# Designing an antibody Fv against an algal protein tyrosine phosphatase

An arginine stands out at this binding site, projecting its positive charge from a helix toward two aspartates of the starting antibody. It belongs to our target, a protein tyrosine phosphatase from Tetradesmus obliquus, of which the sequence below may be a single domain. Every structure and binding outcome here is computed from models of the complex, and none is measured.

Target sequence: MTNAALERVDAITVAEAVRADNKEIAVVDVRNSEEFSSGHVKGALNLDSTSFSDNSLIDKLVDQLQSKSQVVVHCAKSLQRGPQSAAALKQRLQELGINKQVLVMDGGFEKFGELYGSDSSVVEGGAAPKLAAAAAAAAAAGVPSEEH

Starting Fv: VH: EVQLQESGPSLVKPSQTLSLTCSVTGDSVTSDAWSWIRKFPGNKLEYMGYIDPDANTYYHPSLKSRISITRDTSKNQYYLQLNSVTTEDTATYYCASDSLGVWGAGTTVTVSS VL: DIVLTQSPATLSVTPGDSVSLSCRASQSLSGNLHWYQQKSHESPRLLIKYASVRMSGIPSRFSGSGSGTDFTLSINSVETEDFGMYFCQQDRQLPHTFGGGTKLEIK

This is the structural model for those sequences.
Amino acid sequence: MTNAALERVDAITVAEAVRADNKEIAVVDVRNSEEFSSGHVKGALNLDSTSFSDNSLIDKLVDQLQSKSQVVVHCAKSLQRGPQSAAALKQRLQELGINKQVLVMDGGFEKFGELYGSDSSVVEGGAAPKLAAAAAAAAAAGVPSEEH
Amino acid sequence: EVQLQESGPSLVKPSQTLSLTCSVTGDSVTSDAWSWIRKFPGNKLEYMGYIDPDANTYYHPSLKSRISITRDTSKNQYYLQLNSVTTEDTATYYCASDSLGVWGAGTTVTVSS
Amino acid sequence: DIVLTQSPATLSVTPGDSVSLSCRASQSLSGNLHWYQQKSHESPRLLIKYASVRMSGIPSRFSGSGSGTDFTLSINSVETEDFGMYFCQQDRQLPHTFGGGTKLEIK
Repeated sequence: MTNAALERVDAITVAEAVRADNKEIAVVDVRNSEEFSSGHVKGALNLDSTSFSDNSLIDKLVDQLQSKSQVVVHCAKSLQRGPQSAAALKQRLQELGINKQVLVMDGGFEKFGELYGSDSSVVEGGAAPKLAAAAAAAAAAGVPSEEH
Repeated sequence: EVQLQESGPSLVKPSQTLSLTCSVTGDSVTSDAWSWIRKFPGNKLEYMGYIDPDANTYYHPSLKSRISITRDTSKNQYYLQLNSVTTEDTATYYCASDSLGVWGAGTTVTVSS
Repeated sequence: DIVLTQSPATLSVTPGDSVSLSCRASQSLSGNLHWYQQKSHESPRLLIKYASVRMSGIPSRFSGSGSGTDFTLSINSVETEDFGMYFCQQDRQLPHTFGGGTKLEIK
């Protein structure tokens, strides 16, 4: 199956939908729990990409999606884990006879976090992107004589 | 502050295996995608591949039969193995954090008899 | 593979001049274009991410613009420390690719 079977959506469209609290869209973050806890799209569901080989885990995720009509899937860059998980989800939805649009967020959380990481209306669960978080951590340490 | 440092041999004979180590400090090797990039004479850069937080790898198609990227989480290191090298593999090799855009200083490897 | 073409190959300028470096992609990058500086005997330094986002610690004289296939790195009032190589890089798709570079040198 080619990438042409999966539609992509840009970060700005997702950010606008999240900011507006759009009830028709769910975001599924397939990064591992450590990546997720360091910052994620506000309200995103987390299911590690390795879980998408197990239909029972996919079915639990589908239950959490309820009546939402669009599911936006992403990983760090949306180049491997994200598209693979989205394809598995789309296939399982078809097998279950459930009609939801599955989209991949272009650029993943690395792009989303870089563009919107300081905006608490669309990002939660952690600090801004790693570079900004490292700088913030150093500043928060606040040691006047030696910077730490 | 995240820092990366490459180490390994500077001279490798043709047909041998090139093995390099990247030591990561200031971050966990499991918290990012970590890549290898090389710069040929003439300043051409080639993205060789990466290892991600779940230990999935990506390899450039032209290297796929010869390359391996692995890691050791207890040492906070990741590794490049490039088999069956030729003089065309002479380059400066860099390790890098994909998300941070932070690179090591690079290590020059010459493949020569 | 996405080919990135940088121009010009070399810019010879006097400190204080303002310059623009071009990077053109063989297909749309949707803004997934990053700029690096590399001085002699140093590791590459990330200047601009996602076409226009300046990294922390990068002087405000550096700016990036563009989308789609045409991208520009601008340096207002070049300083002596700015001389070196500049590369663009895309991560829109695998394999990630780099431009051939622009050498910024003193006239």

Residues are numbered sequentially along each chain, without a standard antibody scheme. Those marked heavy-chain or light-chain belong to the binder. The arginine is target R81, and it shares the site with basic residues (R8, K77, K111, K130), acidic ones (E35, D48, D106, E110, E114) and nonpolar ones (L79, L115, L131 and several alanines). Each candidate is built on the reference, meaning the best design so far, and is compared with it. We begin with the starting Fv as the reference.

1. Predicted binding after heavy-chain P53->Q is greatly reduced. In the reference, this CDR-H2 proline rests against E35 on a target helix. With glutamine there, the model finds no reliable placement for the binder. Proline restricts the backbone, so it may hold the loop in a shape that the flexible glutamine cannot maintain. We keep the proline.

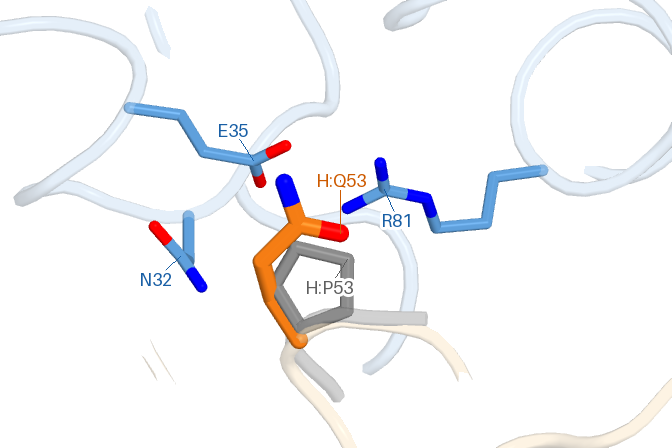
Heavy-chain P53->Q laid onto the earlier pose near target N32, E35 and R81, with the old side chain gray, the new one orange and target residues blue. These views use one predicted model apiece and draw its polar contacts as dashes; the discussion ignores those that don't recur across predictions.

2. Adding heavy-chain D52->E should make binding tighter. Both acids form a salt bridge from CDR-H2 to target R81, but glutamate is one methylene longer, and the binder settles differently. Heavy-chain D54 now packs against target N32 and R81, and heavy-chain Y50 against target K77. Lost are the hydrogen bonds from heavy-chain D54 to target N32 and from light-chain Y50 to the target K111 backbone, along with the salt bridge from light-chain D91 to target K77. The extra reach plausibly allows a better fit around the arginine. This candidate becomes the reference.

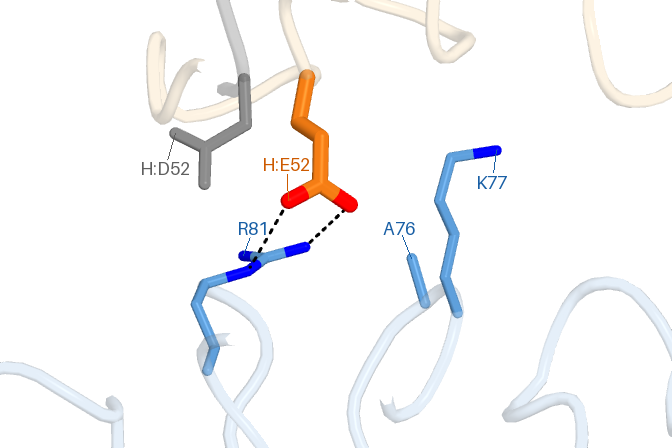
Heavy-chain D52->E with target A76, K77 and R81.

3. With heavy-chain D98->E introduced, the computed affinity falls. In the current reference, this CDR-H3 aspartate forms a salt bridge with target K77. Glutamate keeps the bridge and adds packing on the lysine, while the pose shifts and light-chain Y50 regains its hydrogen bond to the target K111 backbone. These contacts do not explain the decline, but we see that lengthening an acid is no general recipe. The aspartate stays.

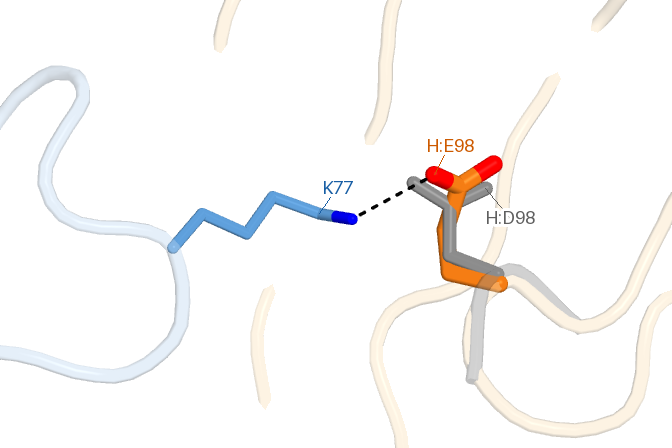
Heavy-chain D98->E with target K77, the old binder laid onto the new pose.

4. Light-chain Y50->D leaves the modelled hold on the target far looser. The CDR-L2 tyrosine lies against the helical target residues K111, E114 and L115, whereas the aspartate variant has no dependable pose. An acid might pair with the lysine, but it also faces a glutamate and gives up the broad ring, probably the main source of packing here. The reference is unchanged.

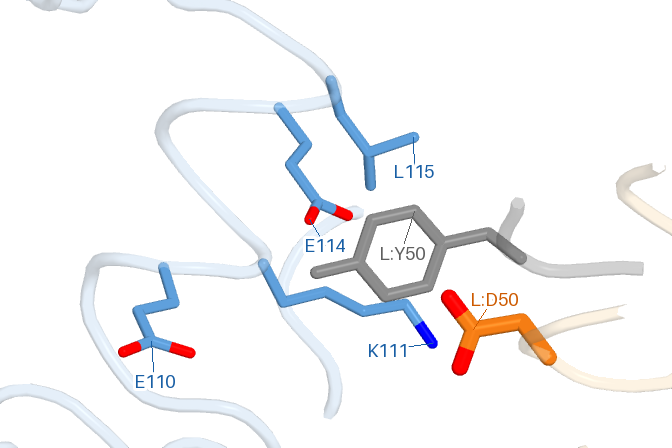
Light-chain Y50->D with target E110, K111, E114 and L115.

5. Heavy-chain Y50->W is predicted to be strongly detrimental to binding. This tyrosine, in CDR-H2, packs against target K77 and hydrogen-bonds to target Q80, both in one loop. The tryptophan variant cannot be placed with confidence. Tryptophan is still aromatic, but it is bulkier and lacks the hydroxyl, and either difference could spoil the fit. We discard it.

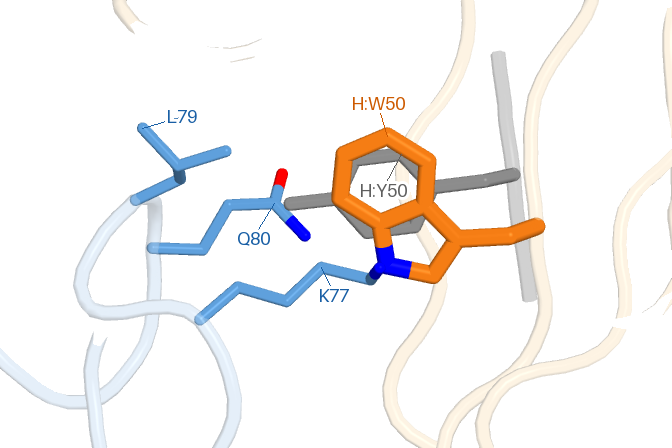
Heavy-chain Y50->W with target K77, L79 and Q80.

6. After heavy-chain N56->W, predicted binding is reduced. The CDR-H2 asparagine packs only on target R81, while tryptophan spreads across target Q80, R81 and Q84. Aromatic rings often sit well against arginine, and the contacts give no clear reason for the loss. Touching more of the target is evidently not enough, and asparagine is retained.

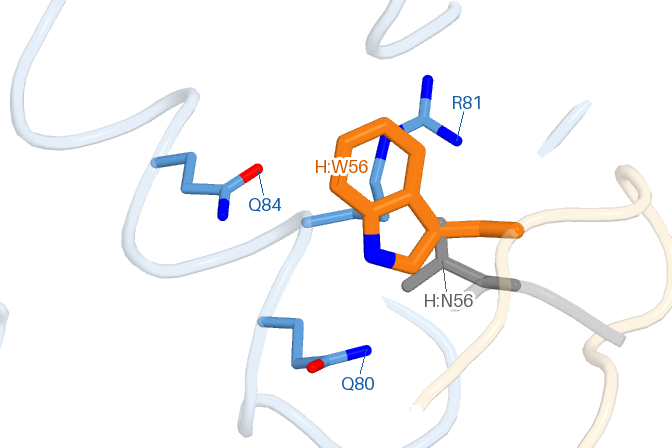
Heavy-chain N56->W with target Q80, R81 and Q84.

7. Introducing light-chain Y50->I should make binding much weaker. The tyrosine's packing on target K111, E114 and L115 gives way to a complex with no trustworthy pose. Isoleucine is nonpolar and uncharged, so the aspartate's charge in candidate 4 is unlikely to be the whole story. Both replacements lack the reach and flat face of tyrosine, which remains in place.

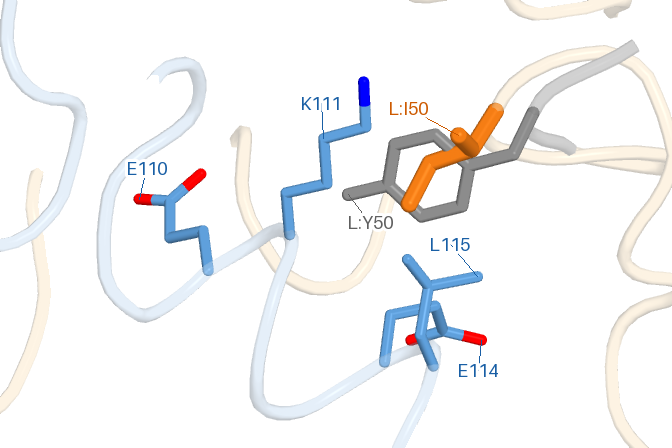
Light-chain Y50->I with target E110, K111, E114 and L115.

8. With heavy-chain D32->L, the computed affinity drops sharply. This CDR-H1 aspartate sits near target E110, so leucine would remove an apparent repulsion, yet the model no longer settles on a binding mode. The contacts do not account for this. Perhaps the aspartate supports its own loop, or the surroundings are too polar for leucine. We keep the aspartate.

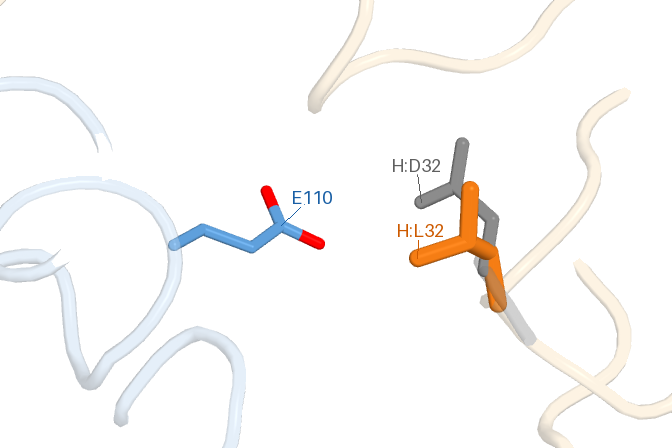
Heavy-chain D32->L laid onto the earlier pose, with target E110.

9. Heavy-chain E52->V greatly loosens the predicted hold on the target. Valine is short and nonpolar and cannot replace the salt bridge to target R81, and no convincing pose emerges. Together with candidate 2, this suggests that the position needs a negative charge, best carried on the longer side chain. Glutamate stays.

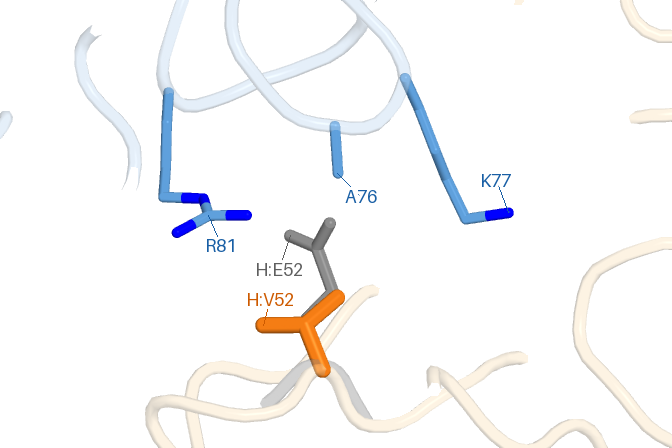
Heavy-chain E52->V laid onto the earlier pose, with target A76, K77 and R81.

10. Applied together, heavy-chain N56->Y / light-chain Y50->Q are predicted to be highly detrimental. The original residues pack on target R81 and on target K111, E114 and L115, respectively, and the double mutant has no reliable pose. We cannot divide the blame, although the result agrees with the earlier losses from a ring at heavy-chain 56 and from removing the ring at light-chain 50. Neither mutation is kept.

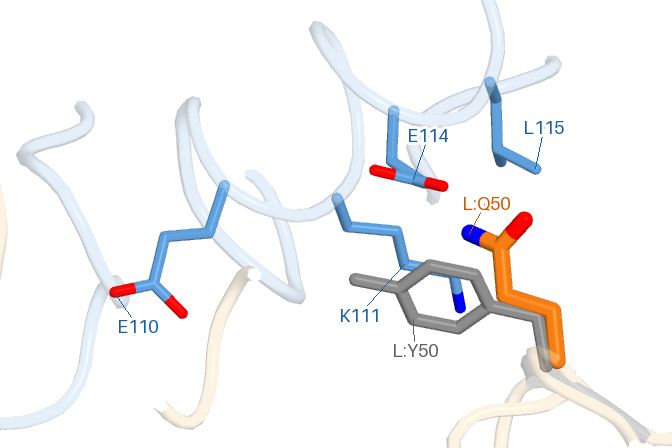
The light-chain Y50->Q mutation laid onto the earlier pose, with target E110, K111, E114 and L115.

11. Modelled binding after light-chain H96->E is improved. The CDR-L3 histidine only grazes target L79, while glutamate forms a salt bridge with target K77. As the pose adjusts, light-chain N32 gains a hydrogen bond to target D106, light-chain Y50 recovers its bond to the target K111 backbone, and heavy-chain Y50 stops packing on target K77. The likely benefit is that a nearly idle position now offers the lysine another acidic partner. This is our new reference.

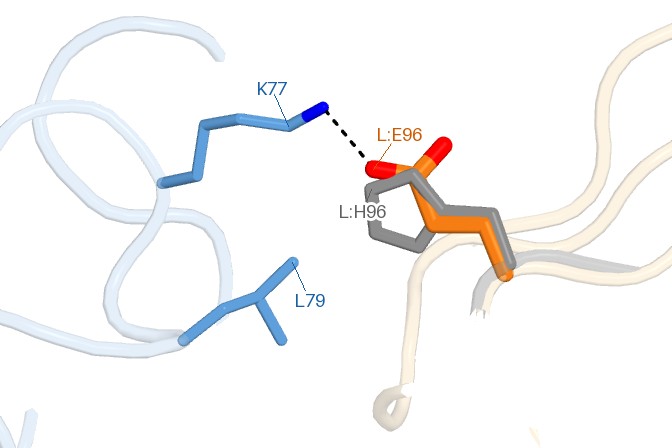
Light-chain H96->E with target K77 and L79, the old binder laid onto the new pose.

12. Adding heavy-chain T57->L / light-chain M55->R should tighten binding. Heavy-chain 57, in CDR-H2, hydrogen-bonds to target Q80 through its backbone with either side chain. Light-chain 55, in CDR-L2, trades methionine's packing on target L131 for a salt bridge from arginine to target E114, and the pose shifts. The new charge pair is a tempting explanation, but neither mutation is tested alone, so the credit belongs to the pair. Both enter the reference.

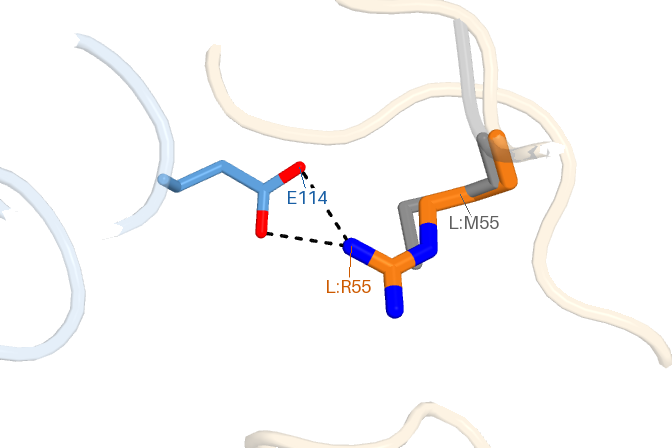
The light-chain M55->R mutation with target E114, the old binder laid onto the new pose.

13. With heavy-chain D54->A introduced, the predicted affinity declines. The CDR-H2 aspartate packs on target R81 and forms a salt bridge with it, though it also lies near the like charge of target D48. Alanine merely packs against target N32, and the backbone hydrogen bond from heavy-chain S31 to target K130 disappears. The attraction to the arginine apparently outweighs the nearby repulsion, so we retain the aspartate.

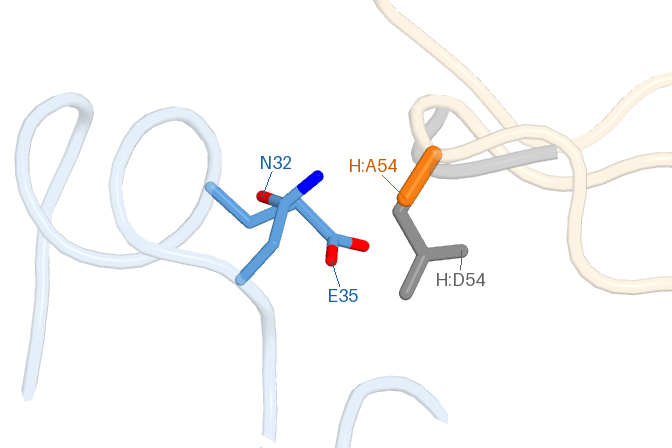
Heavy-chain D54->A with target N32 and E35, the old binder laid onto the new pose.

14. Light-chain R92->V leaves the computed hold on the target looser. The CDR-L3 arginine packs on target R8 and D106 and forms a salt bridge with the latter, whereas valine just brushes target R8 and L79. Light-chain S30 replaces light-chain N32 as a hydrogen-bond partner of target D106, light-chain E96 gains packing on target L79, and heavy-chain S31 loses its bond to target K130. Relieving the repulsion between two arginines seems not to repay the lost bridge and packing. The reference stands.

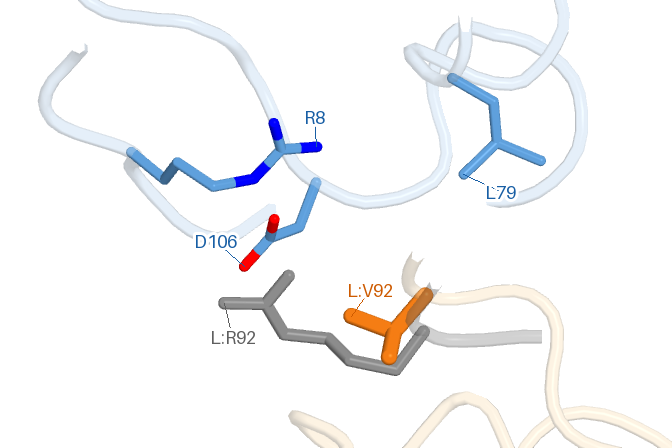
Light-chain R92->V with target R8, L79 and D106.

15. Heavy-chain D27->S is predicted to be about neutral for binding. This CDR-H1 aspartate forms a salt bridge with target K130 in the starting design, but hardly reaches it in the current reference. Serine makes no lasting contact, and the bond from heavy-chain S31 to target K130 is lost again at little apparent cost. This edge of the interface seems to contribute little, and the mutation is not adopted.

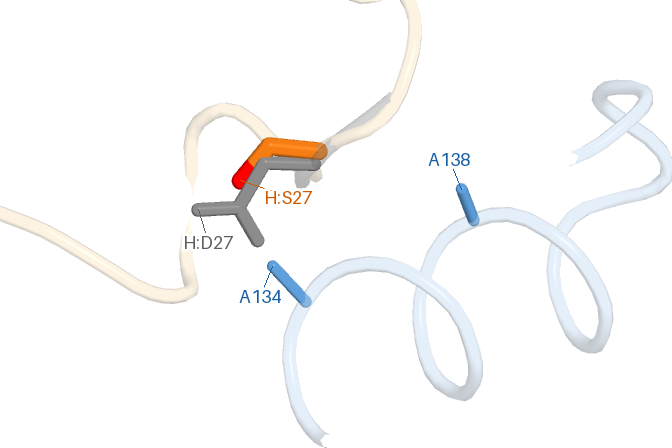
Heavy-chain D27->S with target A134 and A138, the old binder laid onto the new pose.

16. Predicted binding after light-chain K49->L is improved. This framework lysine, next to CDR-L2, makes only glancing contact with target E110 and E114, despite their opposite charge. Leucine packs against target E114 and L131. In the shifted pose, light-chain V53 packs on target A132 and A136, and light-chain R54 forms a backbone-to-backbone hydrogen bond with target A133, while heavy-chain S31 releases target K130. A nonpolar side chain probably lets this alanine-rich stretch lie closer to the light chain. The candidate becomes the reference.

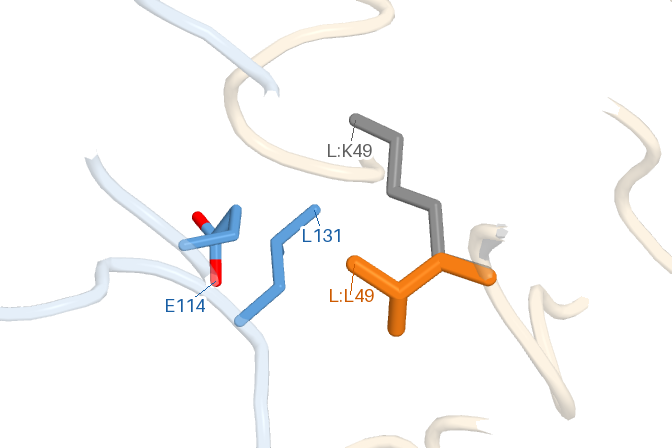
Light-chain K49->L with target E114 and L131, the old binder laid onto the new pose.

Candidate 16 is the best design overall, carrying heavy-chain D52->E / T57->L and light-chain K49->L / M55->R / H96->E. Its interface is modelled with confidence, and it is predicted to bind far better than the starting Fv.

Final Fv: VH: EVQLQESGPSLVKPSQTLSLTCSVTGDSVTSDAWSWIRKFPGNKLEYMGYIEPDANLYYHPSLKSRISITRDTSKNQYYLQLNSVTTEDTATYYCASDSLGVWGAGTTVTVSS VL: DIVLTQSPATLSVTPGDSVSLSCRASQSLSGNLHWYQQKSHESPRLLILYASVRRSGIPSRFSGSGSGTDFTLSINSVETEDFGMYFCQQDRQLPETFGGGTKLEIK

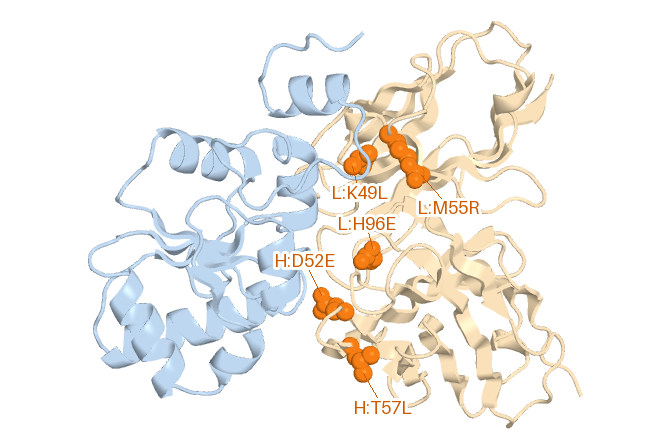
The whole final complex, with the target pale blue, the binder pale orange and the side chains that differ from the start as orange spheres.

What does this target want from a binder? The predictions favor acids around two of its basic residues. Target R81 takes a glutamate at heavy-chain 52 and an aspartate at heavy-chain 54. Target K77 takes aspartates at heavy-chain 98 and light-chain 91, with a glutamate at light-chain 96. The polarity reverses at target D106, which pairs with an arginine at light-chain 92.

The models also favor tyrosine at light-chain 50 against target K111 and E114, tyrosine over tryptophan at heavy-chain 50, proline at heavy-chain 53, and leucine at light-chain 49 beside target L131. Heavy-chain L57 and light-chain R55 are supported only as a pair, and in the final model that arginine packs on target L131 without its earlier salt bridge. Heavy-chain 27 tolerates serine.

The predictions argue against bulky rings at heavy-chain 56, a longer acid at heavy-chain 98, and nonpolar replacements for heavy-chain E52. They also warn against making heavy-chain D32, heavy-chain D54 or light-chain R92 nonpolar merely because a like charge lies nearby.